# Designing an antibody against the PAZ domain of human Piwi-like protein 2

This site on the PAZ domain of human Piwi-like protein 2 mixes charged and polar side chains with aromatic and aliphatic ones. A binder must cover the oily surfaces while offering partners to the polar groups it takes away from water. Every structure and effect on binding described here comes from computation, not experiment.

Target sequence: CVLDVMHAIYQQNKEHFQDECTKLLVGNIVITRYNNRTYRIDDVDWNKTPKDSFTMSDGKEITFLEYYSKNYGITVKEEDQPLLIHRPSERQDNHGMLLKGEILLLPELSFMTG

Starting antibody Fv: VH: QVQLQESGPGLVKPSETLSLTCTVSGFSDSKYSSHWVRQAPGKGLEWLGVIDPLGQTNYNTPFTSRLTISVDTSKNQFSLKLSSVTAADTAVYYCARNDGNVLDHWGQGTLVTVSS VL: EIVLTQSPDFQSVTPKEKVTITCRASQSVGNDLHWYQQKPDQSPKLLIKHASESVSGIPSRFSGSGSGTDFTLTINSLEAEDAATYYCQQSYMNPYTFGQGTKLEIK

The predicted pose of the binder on its target:
């Protein structure tokens, strides 16, 4: 998984860890097996972890830990990992709607394609 | 205990839109995903799709162009719309709720017949 | 998509006998394989989750085994009320898929 790649980078270059992760990961495609989707990695959020919350469609909050447990039966093991950012293209869909927003992914649950 | 119940018209004309609602009662929790499954008479079970707490949907491949799943959290309801129906869409439709990655709560099912 | 193939499609069984139903997945699903019972005009009822985990309220004569691609549901000492159709289902990845079903009848 992507988290294993990050651990390897850390062991090789602690001083430039974040920069080397960004260089290696940004622009690559990952797959999340639990929902069978692919995402391009556009950035890394070094200030968020799975212990952080996000806003659900009803306006209430849920942590990433609880989200994966309740919806996929996945217990996240590394609670302090940083999050991957996917930024969908700002393009109109077939109905003229602008598609915006960031999707945050867990390195532990993301797998490099290719 | 969470309970689910499907509702909607039992008869739909060909080429029209099939529209169903699932009402969730008991412990209501927006933190779980909501699923739809159907079963044609005398046939097996077919998963249609899911909507998660982010509002993100996943639809089974044959239905990607015709299926919309949505949620109304103020009413503790989620719904299914299947457009351009044919006789092949005649089935019992079930709503279901997951716990983890297991579908452990199912509605009673409602038969929808597509006929002139 | 992951295809689940059950065997047999149909079985007529004498009460008190042991019944075995198999489910084969077209690729590994780990232990994300679940078993359901469906009686006529009823919704599916969860029997076994995650290949072998028991479910509250389900008689102990129902057990599951297997991992990866090959799974088995076992009914020890079949009872008349067990006449039903049985389905395996995977939730390893979307789309969720079901086996074609195994119908059990009582002789």
């Amino acid at each position: 998984c992507v988290l294993d790649v990050m651990h390897a980078i850390y062991q090789q270059n602690k001083e430039h860890f974040q920069d080397e992760c960004t260089k290696l990961l940004v622009g690559n495609i990952v797959i999340t097996r639990y929902n069978n989707r692919t995402y391009r990695i556009d950035d890394v959020d070094w200030n968020k972890t799975p212990k952080d919350s996000f806003t659900m469609s009803d306006g209430k909050e849920i942590t990433f830990l609880e989200y994966y447990s309740k919806n996929y039966g996945i217990t996240v093991k590394e609670e302090d990992q940083p999050l991957l950012i996917h930024r969908p293209s700002e393009r109109q869909d077939n109905h003229g709607m602008l598609l915006k927003g960031e999707i945050l992914l867990l390195p532990e649950l993301s797998f490099m394609t290719g | 205990q969470v309970q689910l119940q499907e509702s909607g018209p039992g008869l739909v004309k060909p080429s029209e839109t099939l529209s169903l609602t699932c009402t969730v009662s008991g412990f209501s929790d927006s933190k779980y995903s909501s699923h739809w499954v159907r079963q044609a008479p005398g046939k097996g079970l077919e998963w249609l799709g899911v909507i998660d707490p982010l509002g993100q949907t996943n639809y089974n491949t044959p239905f990607t162009s015709r299926l919309t799943i949505s949620v109304d959290t103020s009413k503790n309801q989620f719904s299914l719309k299947l457009s351009s129906v044919t006789a092949a869409d005649t089935a019992v439709y079930y709503c279901a709720r997951n716990d983890g990655n297991v579908l452990d709560h199912w509605g009673q099912g409602t038969l929808v017949t597509v006929s002139s | 998509e992951i295809v689940l193939t059950q065997s047999p499609d149909f079985q007529s069984v004498t009460p008190k006998e042991k019944v075995t139903i198999t489910c084969r997945a077209s690729q590994s699903v780990g232990n994300d394989l679940h078993w359901y019972q469906q009686k006529p005009d009823q919704s599916p009822k969860l029997l076994i989750k995650h290949a072998s985990e028991s479910v509250s309220g389900i008689p102990s004569r129902f057990s599951g085994s297997g991992s990866g691609t090959d799974f088995t549901l076992t009914i020890n000492s079949l009872e008349a009320e067990d006449a039903a159709t049985y389905y395996c289902q995977q939730s390893y990845m979307n789309p969720y898929t079901f086996g074609q079903g195994t119908k059990l009848e009582i002789k």

Binder residues are marked HC (heavy chain) or LC (light chain), and unmarked residues belong to the target. Numbering is sequential along each chain, rather than by an antibody scheme. Each design is made from and compared with the template, the best design so far, which is initially the starting antibody.

## Design 1: HC S30M and HC G55N

Problem: HC Ser30 in CDR-H1 hydrogen-bonds to Asp58, and HC Gly55 in CDR-H2 grazes Ser57. Does binding get worse or better with methionine and asparagine, respectively?

Solution: Worse, the prediction says, so the template stays. HC Met30 rests against Asp58 without the hydrogen bond, HC Asn55 still only grazes Ser57, and HC Asp29 loses its salt bridge to Lys70. These polar losses may be the cause, though neither replacement is isolated.

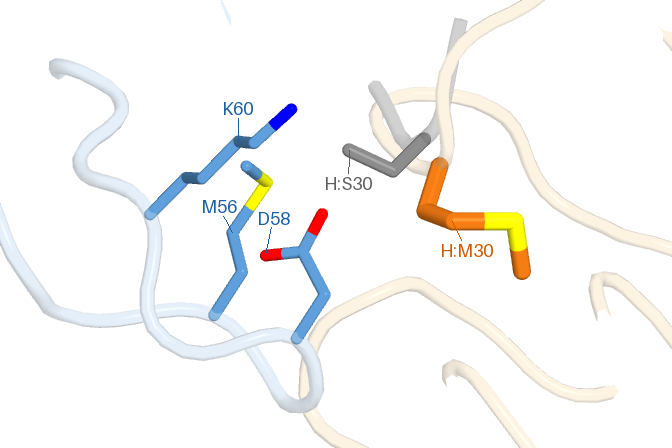
HC S30M, with the old side chain gray, the new one orange, and target Met56, Asp58 and Lys60 blue. Dashes in these pictures mark polar contacts in a single prediction; the discussion ignores those that don't recur across predictions.

## Design 2: HC Q56E

Problem: HC Gln56 in CDR-H2 lies against Arg37. Is glutamate here bad news for binding?

Solution: No, the predicted news is neutral, and the template stays. HC Glu56 forms salt bridges with Arg37 and Arg91, but these may only repay the cost of stripping water from the charges.

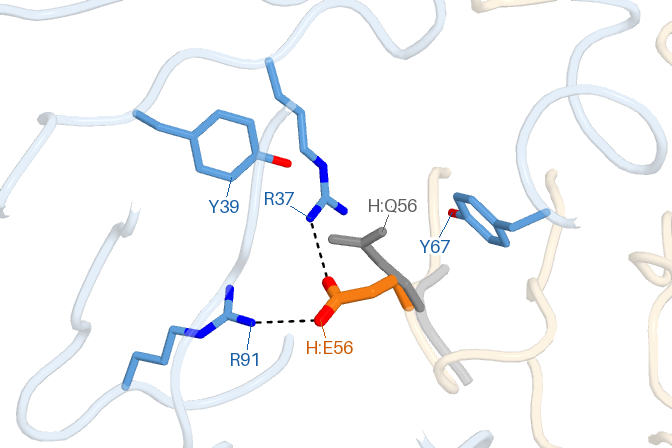
HC Q56E with target Arg37, Tyr39, Tyr67 and Arg91.

## Design 3: HC G55L and HC N101Y

Problem: HC Gly55 grazes Ser57, and HC Asn101 in CDR-H3 lies against Tyr72. Rate leucine and tyrosine as their respective replacements.

Solution: Harmful to predicted binding, so neither is kept. HC Leu55 contacts Ser57, but HC Tyr101 leaves Tyr72 and only brushes Ser69 and Lys70. The HC Asp29 salt bridge also disappears. Added bulk at either position may unsettle the fit against the target's helix.

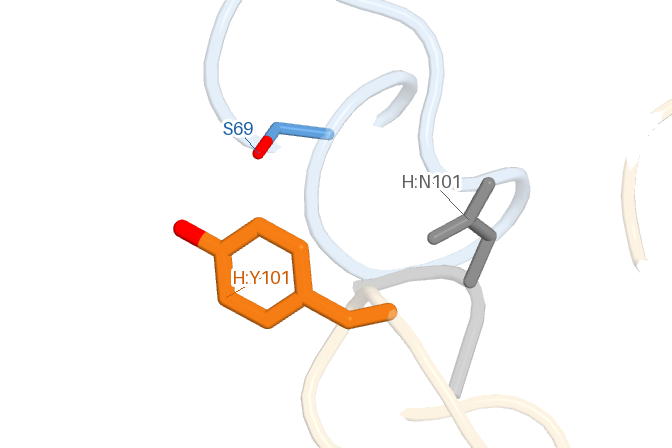
HC N101Y near target Ser69, with the old binder laid onto the new pose.

## Design 4: HC N101Q

Problem: Glutamine lengthens HC Asn101, the neighbor of Tyr72, by one methylene group. Does binding get worse or better?

Solution: Far worse, by prediction, and the template stays. The antibody cannot be placed reliably, so there are no new contacts to interpret. Since the amide is preserved, length is the likely difficulty.

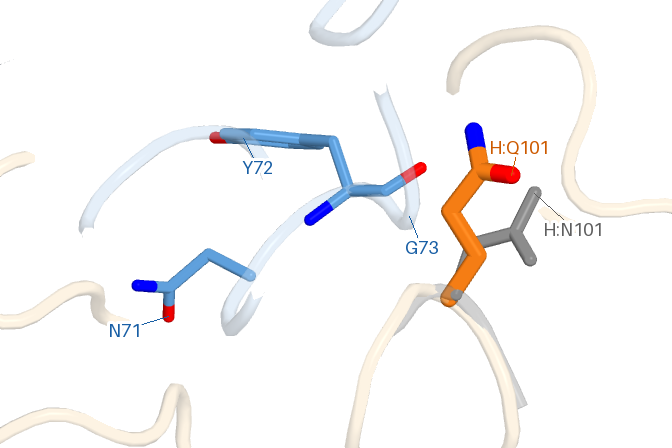
HC N101Q with target Asn71, Tyr72 and Gly73.

## Design 5: HC K31I

Problem: HC Lys31 in CDR-H1 touches Met56, Ile62 and Lys70, forms a salt bridge with Glu66, and makes a backbone hydrogen bond with Asn71. Is isoleucine bad news for binding?

Solution: Yes, predicted binding suffers, and the template stays. HC Ile31 still touches Met56, Ile62 and Lys70 but loses both polar links. Nearby, HC Asp29 loses its salt bridge and HC Ser30 its bond to Asp58. A branched, oily side chain may disturb the loop's polar network.

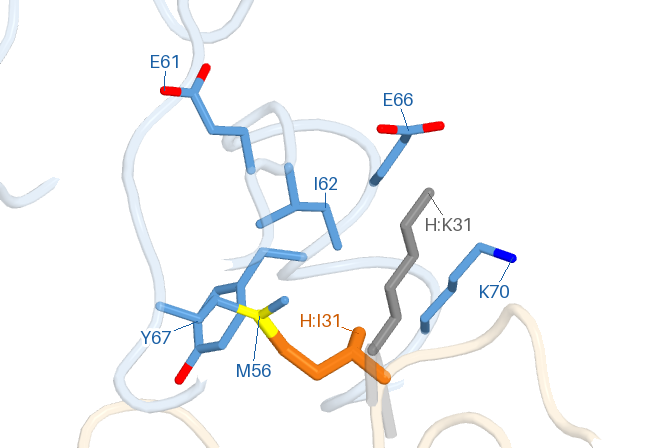
HC K31I with target Met56, Ile62, Glu66 and Lys70.

## Design 6: HC N58D and HC N101Q

Problem: HC Asn58 in CDR-H2 hydrogen-bonds to Arg37, while HC Asn101 meets Tyr72. Rate aspartate and glutamine in their places.

Solution: Very harmful to predicted binding, so neither is kept. No trustworthy arrangement of the complex emerges. HC N101Q already does comparable damage alone, which leaves the aspartate's effect unknown.

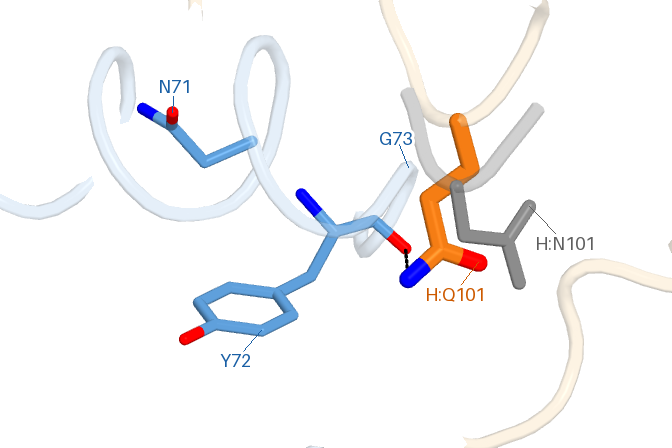
HC N101Q beside target Asn71, Tyr72 and Gly73.

## Design 7: HC N98Q

Problem: HC Asn98 in CDR-H3 hydrogen-bonds to the backbone of Lys70. Does binding get worse or better with glutamine?

Solution: Far worse is the expectation, and the template stays. The model finds no dependable binding position. A backbone partner has little freedom to move, so a longer side chain may overshoot it.

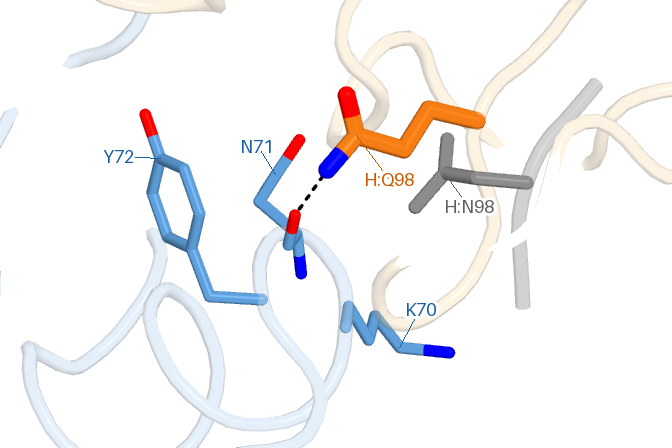
HC N98Q with target Lys70, Asn71 and Tyr72.

## Design 8: HC S30N and HC Q56E

Problem: HC Ser30 hydrogen-bonds to Asp58, and HC Gln56 rests on Arg37. Are asparagine and glutamate, respectively, bad news for binding?

Solution: No, computed binding is about the same, and the template stays. HC Asn30 keeps the bond to Asp58, while HC Glu56 pairs with the charge of Arg37 and hydrogen-bonds to Tyr39. Both plausibly fill much the same roles as their predecessors.

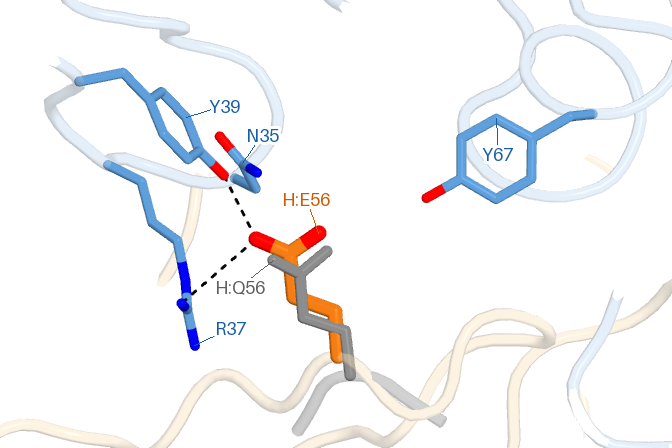
HC Q56E with target Asn35, Arg37, Tyr39 and Tyr67.

## Design 9: HC S30I

Problem: Isoleucine replaces HC Ser30, the hydrogen-bond partner of Asp58. Rate its effect on binding.

Solution: Harmful, according to the model, so it is not kept. HC Ile30 touches Asp58 without bonding to it, and the HC Asp29 salt bridge is lost. As with methionine, a nonpolar side chain seems a poor neighbor for this carboxylate.

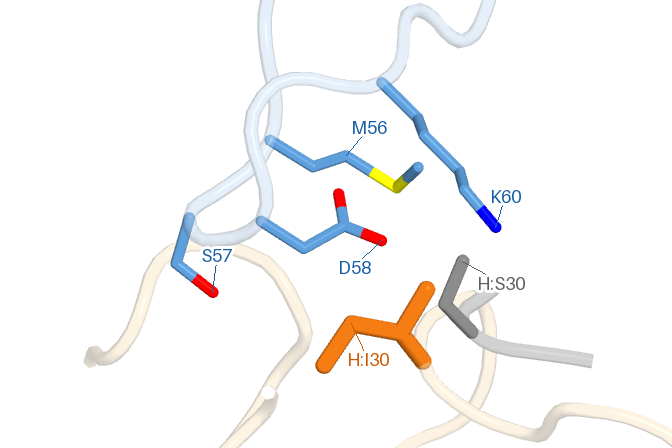
HC S30I with target Met56, Ser57, Asp58 and Lys60.

## Design 10: HC K31H and LC Y92D

Problem: HC Lys31 forms a salt bridge with Glu66, and LC Tyr92 in CDR-L3 lies against Arg33 and hydrogen-bonds to it. Does binding get worse or better with histidine and aspartate, respectively?

Solution: Neither, by prediction, and the template stays. HC His31 hydrogen-bonds to Glu66 and Lys70 and retains the backbone bond with Asn71. LC Asp92 scarcely reaches Arg33 and Tyr34. Both replacements may be tolerated, or their effects may cancel.

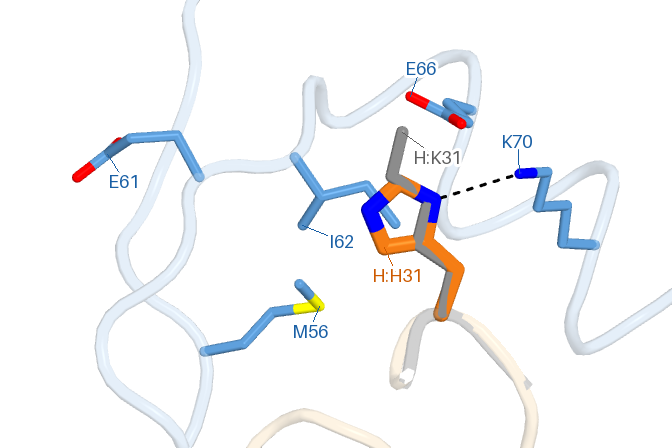
HC K31H with target Met56, Ile62, Glu66 and Lys70.

## Design 11: HC K31S and LC N94L

Problem: HC Lys31 stretches across Met56, Ile62, Glu66 and Lys70. LC Asn94 in CDR-L3 touches Asn35 and has a backbone hydrogen bond with Asn36. Are serine and leucine, respectively, bad news for binding?

Solution: No, good news: predicted binding rises, and this design becomes the template. HC Ser31 hydrogen-bonds to Lys70 and keeps the Met56 contact and Asn71 backbone bond, despite giving up Glu66. LC Leu94 stays against Asn35 and makes a backbone-to-backbone hydrogen bond with Tyr34. Either loop may sit better, so the credit belongs to the pair.

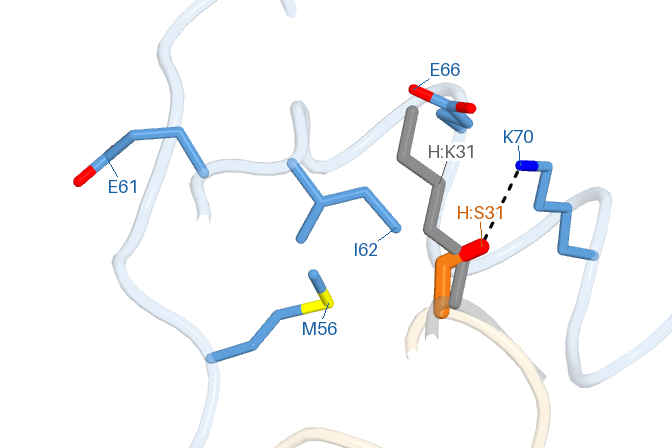
HC K31S with target Met56, Ile62, Glu66 and Lys70.

## Design 12: HC L54W

Problem: HC Leu54 in CDR-H2 touches the target's Phe54. Rate tryptophan as its replacement.

Solution: Slightly beneficial to predicted binding, and it joins the template. HC Trp54 reaches Phe54, Phe64, Tyr67, Ile103 and Leu104, while HC Gln56 gains a hydrogen bond to Tyr39. The broad indole ring probably covers this hydrophobic patch more fully, although the return is small.

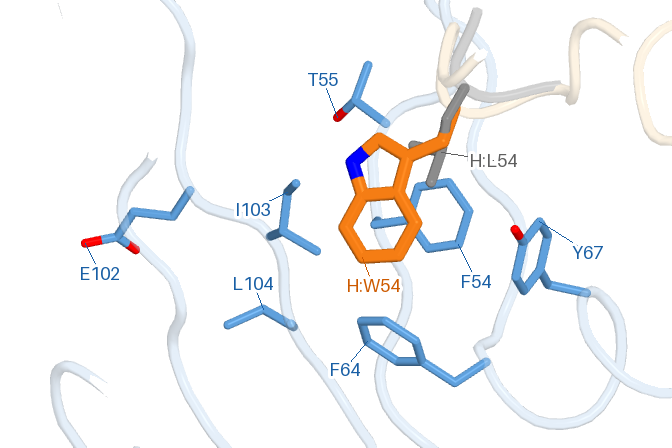
HC L54W with target Phe54, Phe64, Tyr67, Ile103 and Leu104.

## Design 13: HC S30N and HC W54L

Problem: HC Ser30 bonds to Asp58, and HC Trp54 covers the hydrophobic patch. Does binding get worse or better with asparagine and leucine, respectively?

Solution: Neither, the model suggests, so the template stays. HC Asn30 preserves the Asp58 bond. HC Leu54 touches only Phe54 within the patch but adds a backbone hydrogen bond with Ser57. This fits tryptophan's advantage being small enough to offset.

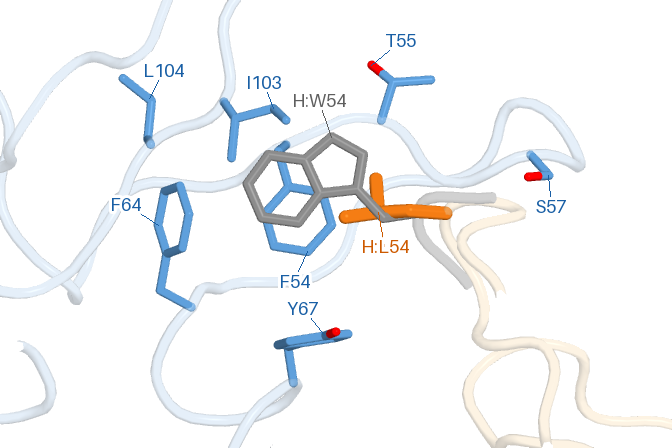
HC W54L with target Phe54, Ser57, Phe64 and Tyr67.

## Design 14: HC D29S

Problem: HC Asp29 in CDR-H1 forms a salt bridge with Lys70. Is serine bad news for binding?

Solution: Yes, predicted binding suffers greatly, and the template stays. The modelled complex is too uncertain to read contacts from. Serine cannot supply a negative charge, which suggests that the salt bridge helps anchor the loop.

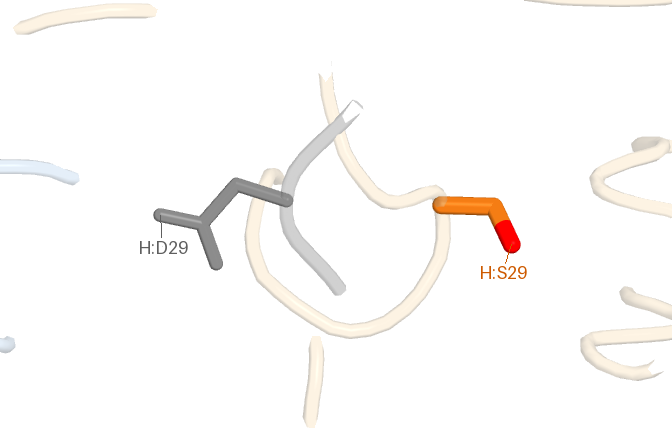
HC D29S, with the old binder laid onto the new pose and no target residue close enough to draw.

## Design 15: HC Q56V

Problem: HC Gln56 lies against Arg37 and hydrogen-bonds to Tyr39. Rate valine as its replacement.

Solution: Neutral for predicted binding, so it is not kept. HC Val56 only skims Arg37 and loses Tyr39, while HC Thr57 and HC Thr64 gain contacts with the target loop from Asp93 to His95. These may compensate, or the glutamine may contribute little.

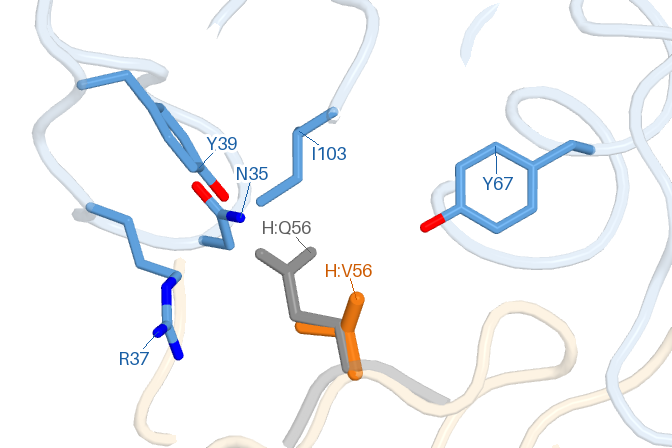
HC Q56V with target Asn35, Arg37, Tyr39 and Tyr67.

## Design 16: HC S31Q

Problem: HC Ser31 touches Met56 and bonds with Lys70 and Asn71. Does binding get worse or better with glutamine?

Solution: Neither is expected, and the template stays. HC Gln31 retains those links and also leans on Ile62 and Lys70. Preserving the hydrogen bonds seems to matter more here than adding surface.

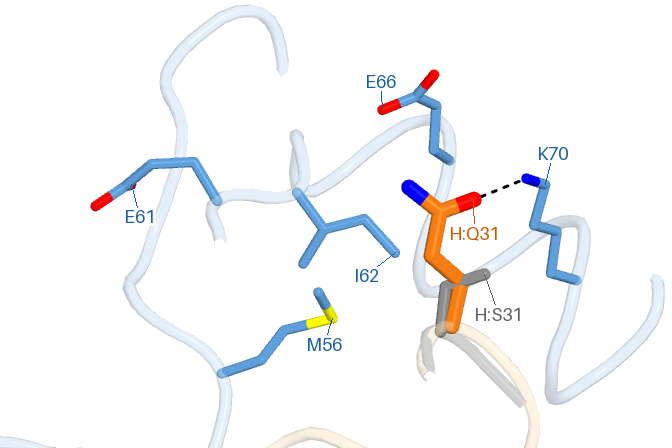
HC S31Q with target Met56, Ile62, Glu66 and Lys70.

## Design 17: HC Y32A and HC W54I

Problem: HC Tyr32 in CDR-H1 rests on Lys70, and HC Trp54 spans the hydrophobic patch. Are alanine and isoleucine, respectively, bad news for binding?

Solution: No, the prediction is neutral, and the template stays. HC Ala32 merely brushes Asn71, HC Ile54 touches only Phe54, and HC Ser31 loses its bond to Lys70. The contacts do not explain why these losses cost so little.

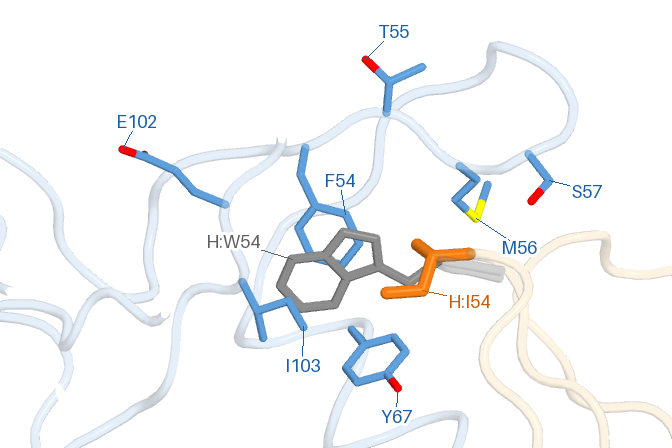
HC W54I with target Phe54, Met56, Tyr67 and Ile103.

## Design 18: HC S31Y

Problem: HC Ser31 sits against Met56, bonded to Lys70 and Asn71. Rate tyrosine as its replacement.

Solution: Harmful to computed binding, so it is not kept. HC Tyr31 contacts Met56, Ile62, Tyr67 and Lys70 but loses the backbone bond with Asn71. The antibody shifts, HC Asp29 trades Lys70 for Lys60, and HC Asp52 loses its hydrogen bond to Tyr67. The ring appears to fit only by displacing its neighbors.

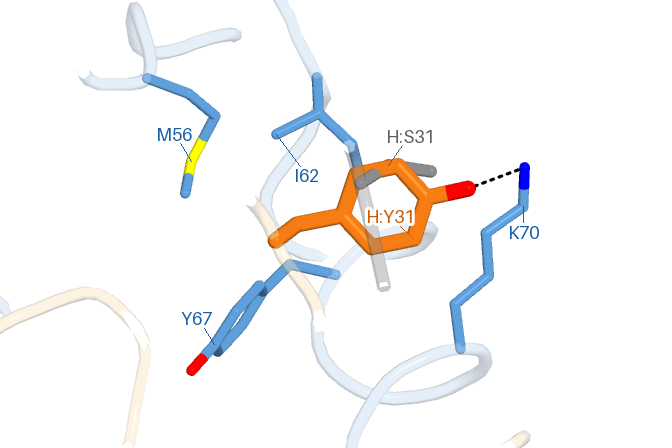
HC S31Y with target Met56, Ile62, Tyr67 and Lys70.

## Design 19: HC P53A and HC Q56E

Problem: HC Pro53 in CDR-H2 touches Met56, Tyr67 and Asn71 and has backbone hydrogen bonds with Ser57. HC Gln56 meets Arg37 and Tyr39. Does binding get worse or better with alanine and glutamate, respectively?

Solution: Better, by prediction, and both enter the template. HC Ala53 keeps Tyr67, gives up Met56 and Ser57, and gains a backbone bond with Asn71. HC Glu56 forms a salt bridge with Arg37. New hydrogen bonds also join HC Asp52 to Tyr72 and HC Asn98 to the Asn71 backbone. Removing proline's ring may let the loop settle against the helix. HC Q56E alone is neutral in an earlier template, but neither replacement is isolated in this one.

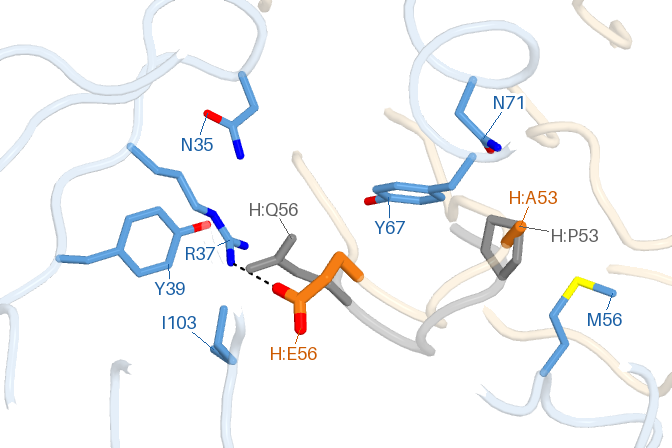
HC P53A and HC Q56E with target Arg37, Tyr39, Met56, Tyr67 and Asn71.

## The resulting antibody

Design 19 is the best overall, carrying HC K31S, HC P53A, HC L54W, HC Q56E and LC N94L. Its predicted binding is far better than the starting antibody's, although confidence in its modelled interface is only moderate.

Final sequence: VH: QVQLQESGPGLVKPSETLSLTCTVSGFSDSSYSSHWVRQAPGKGLEWLGVIDAWGETNYNTPFTSRLTISVDTSKNQFSLKLSSVTAADTAVYYCARNDGNVLDHWGQGTLVTVSS VL: EIVLTQSPDFQSVTPKEKVTITCRASQSVGNDLHWYQQKPDQSPKLLIKHASESVSGIPSRFSGSGSGTDFTLTINSLEAEDAATYYCQQSYMLPYTFGQGTKLEIK

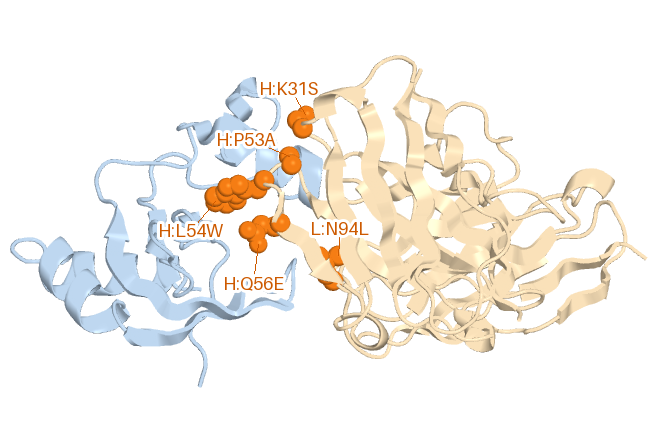
The whole final complex, with the target pale blue, the binder pale orange, and side chains that differ from the start as orange spheres.

## What this target wants from a binder

The predictions favor a precise polar fit around the helical residues Lys70, Asn71 and Tyr72. They favor keeping the acidic HC Asp29, whose salt bridge to Lys70 is missing from every poorer design with readable contacts. They also favor the short amides of HC Asn98 and HC Asn101, where even glutamine is strongly disfavored.

HC position 30 does best with a small hydrogen-bonding partner for Asp58, such as serine or asparagine. At HC position 31, serine and the tolerated polar alternatives preserve the backbone bond with Asn71. The choices to avoid are oily side chains at the first position and isoleucine or tyrosine at the second.

HC position 54 suits a hydrophobic side chain, with a slight predicted edge for tryptophan, while HC position 56 accepts glutamine, glutamate or valine. The clearest predicted gains come as pairs: HC Ser31 with LC Leu94, and HC Ala53 with HC Glu56. Overall, the predictions favor bulk over the Phe54 patch and compact residues that preserve the polar links along the helix.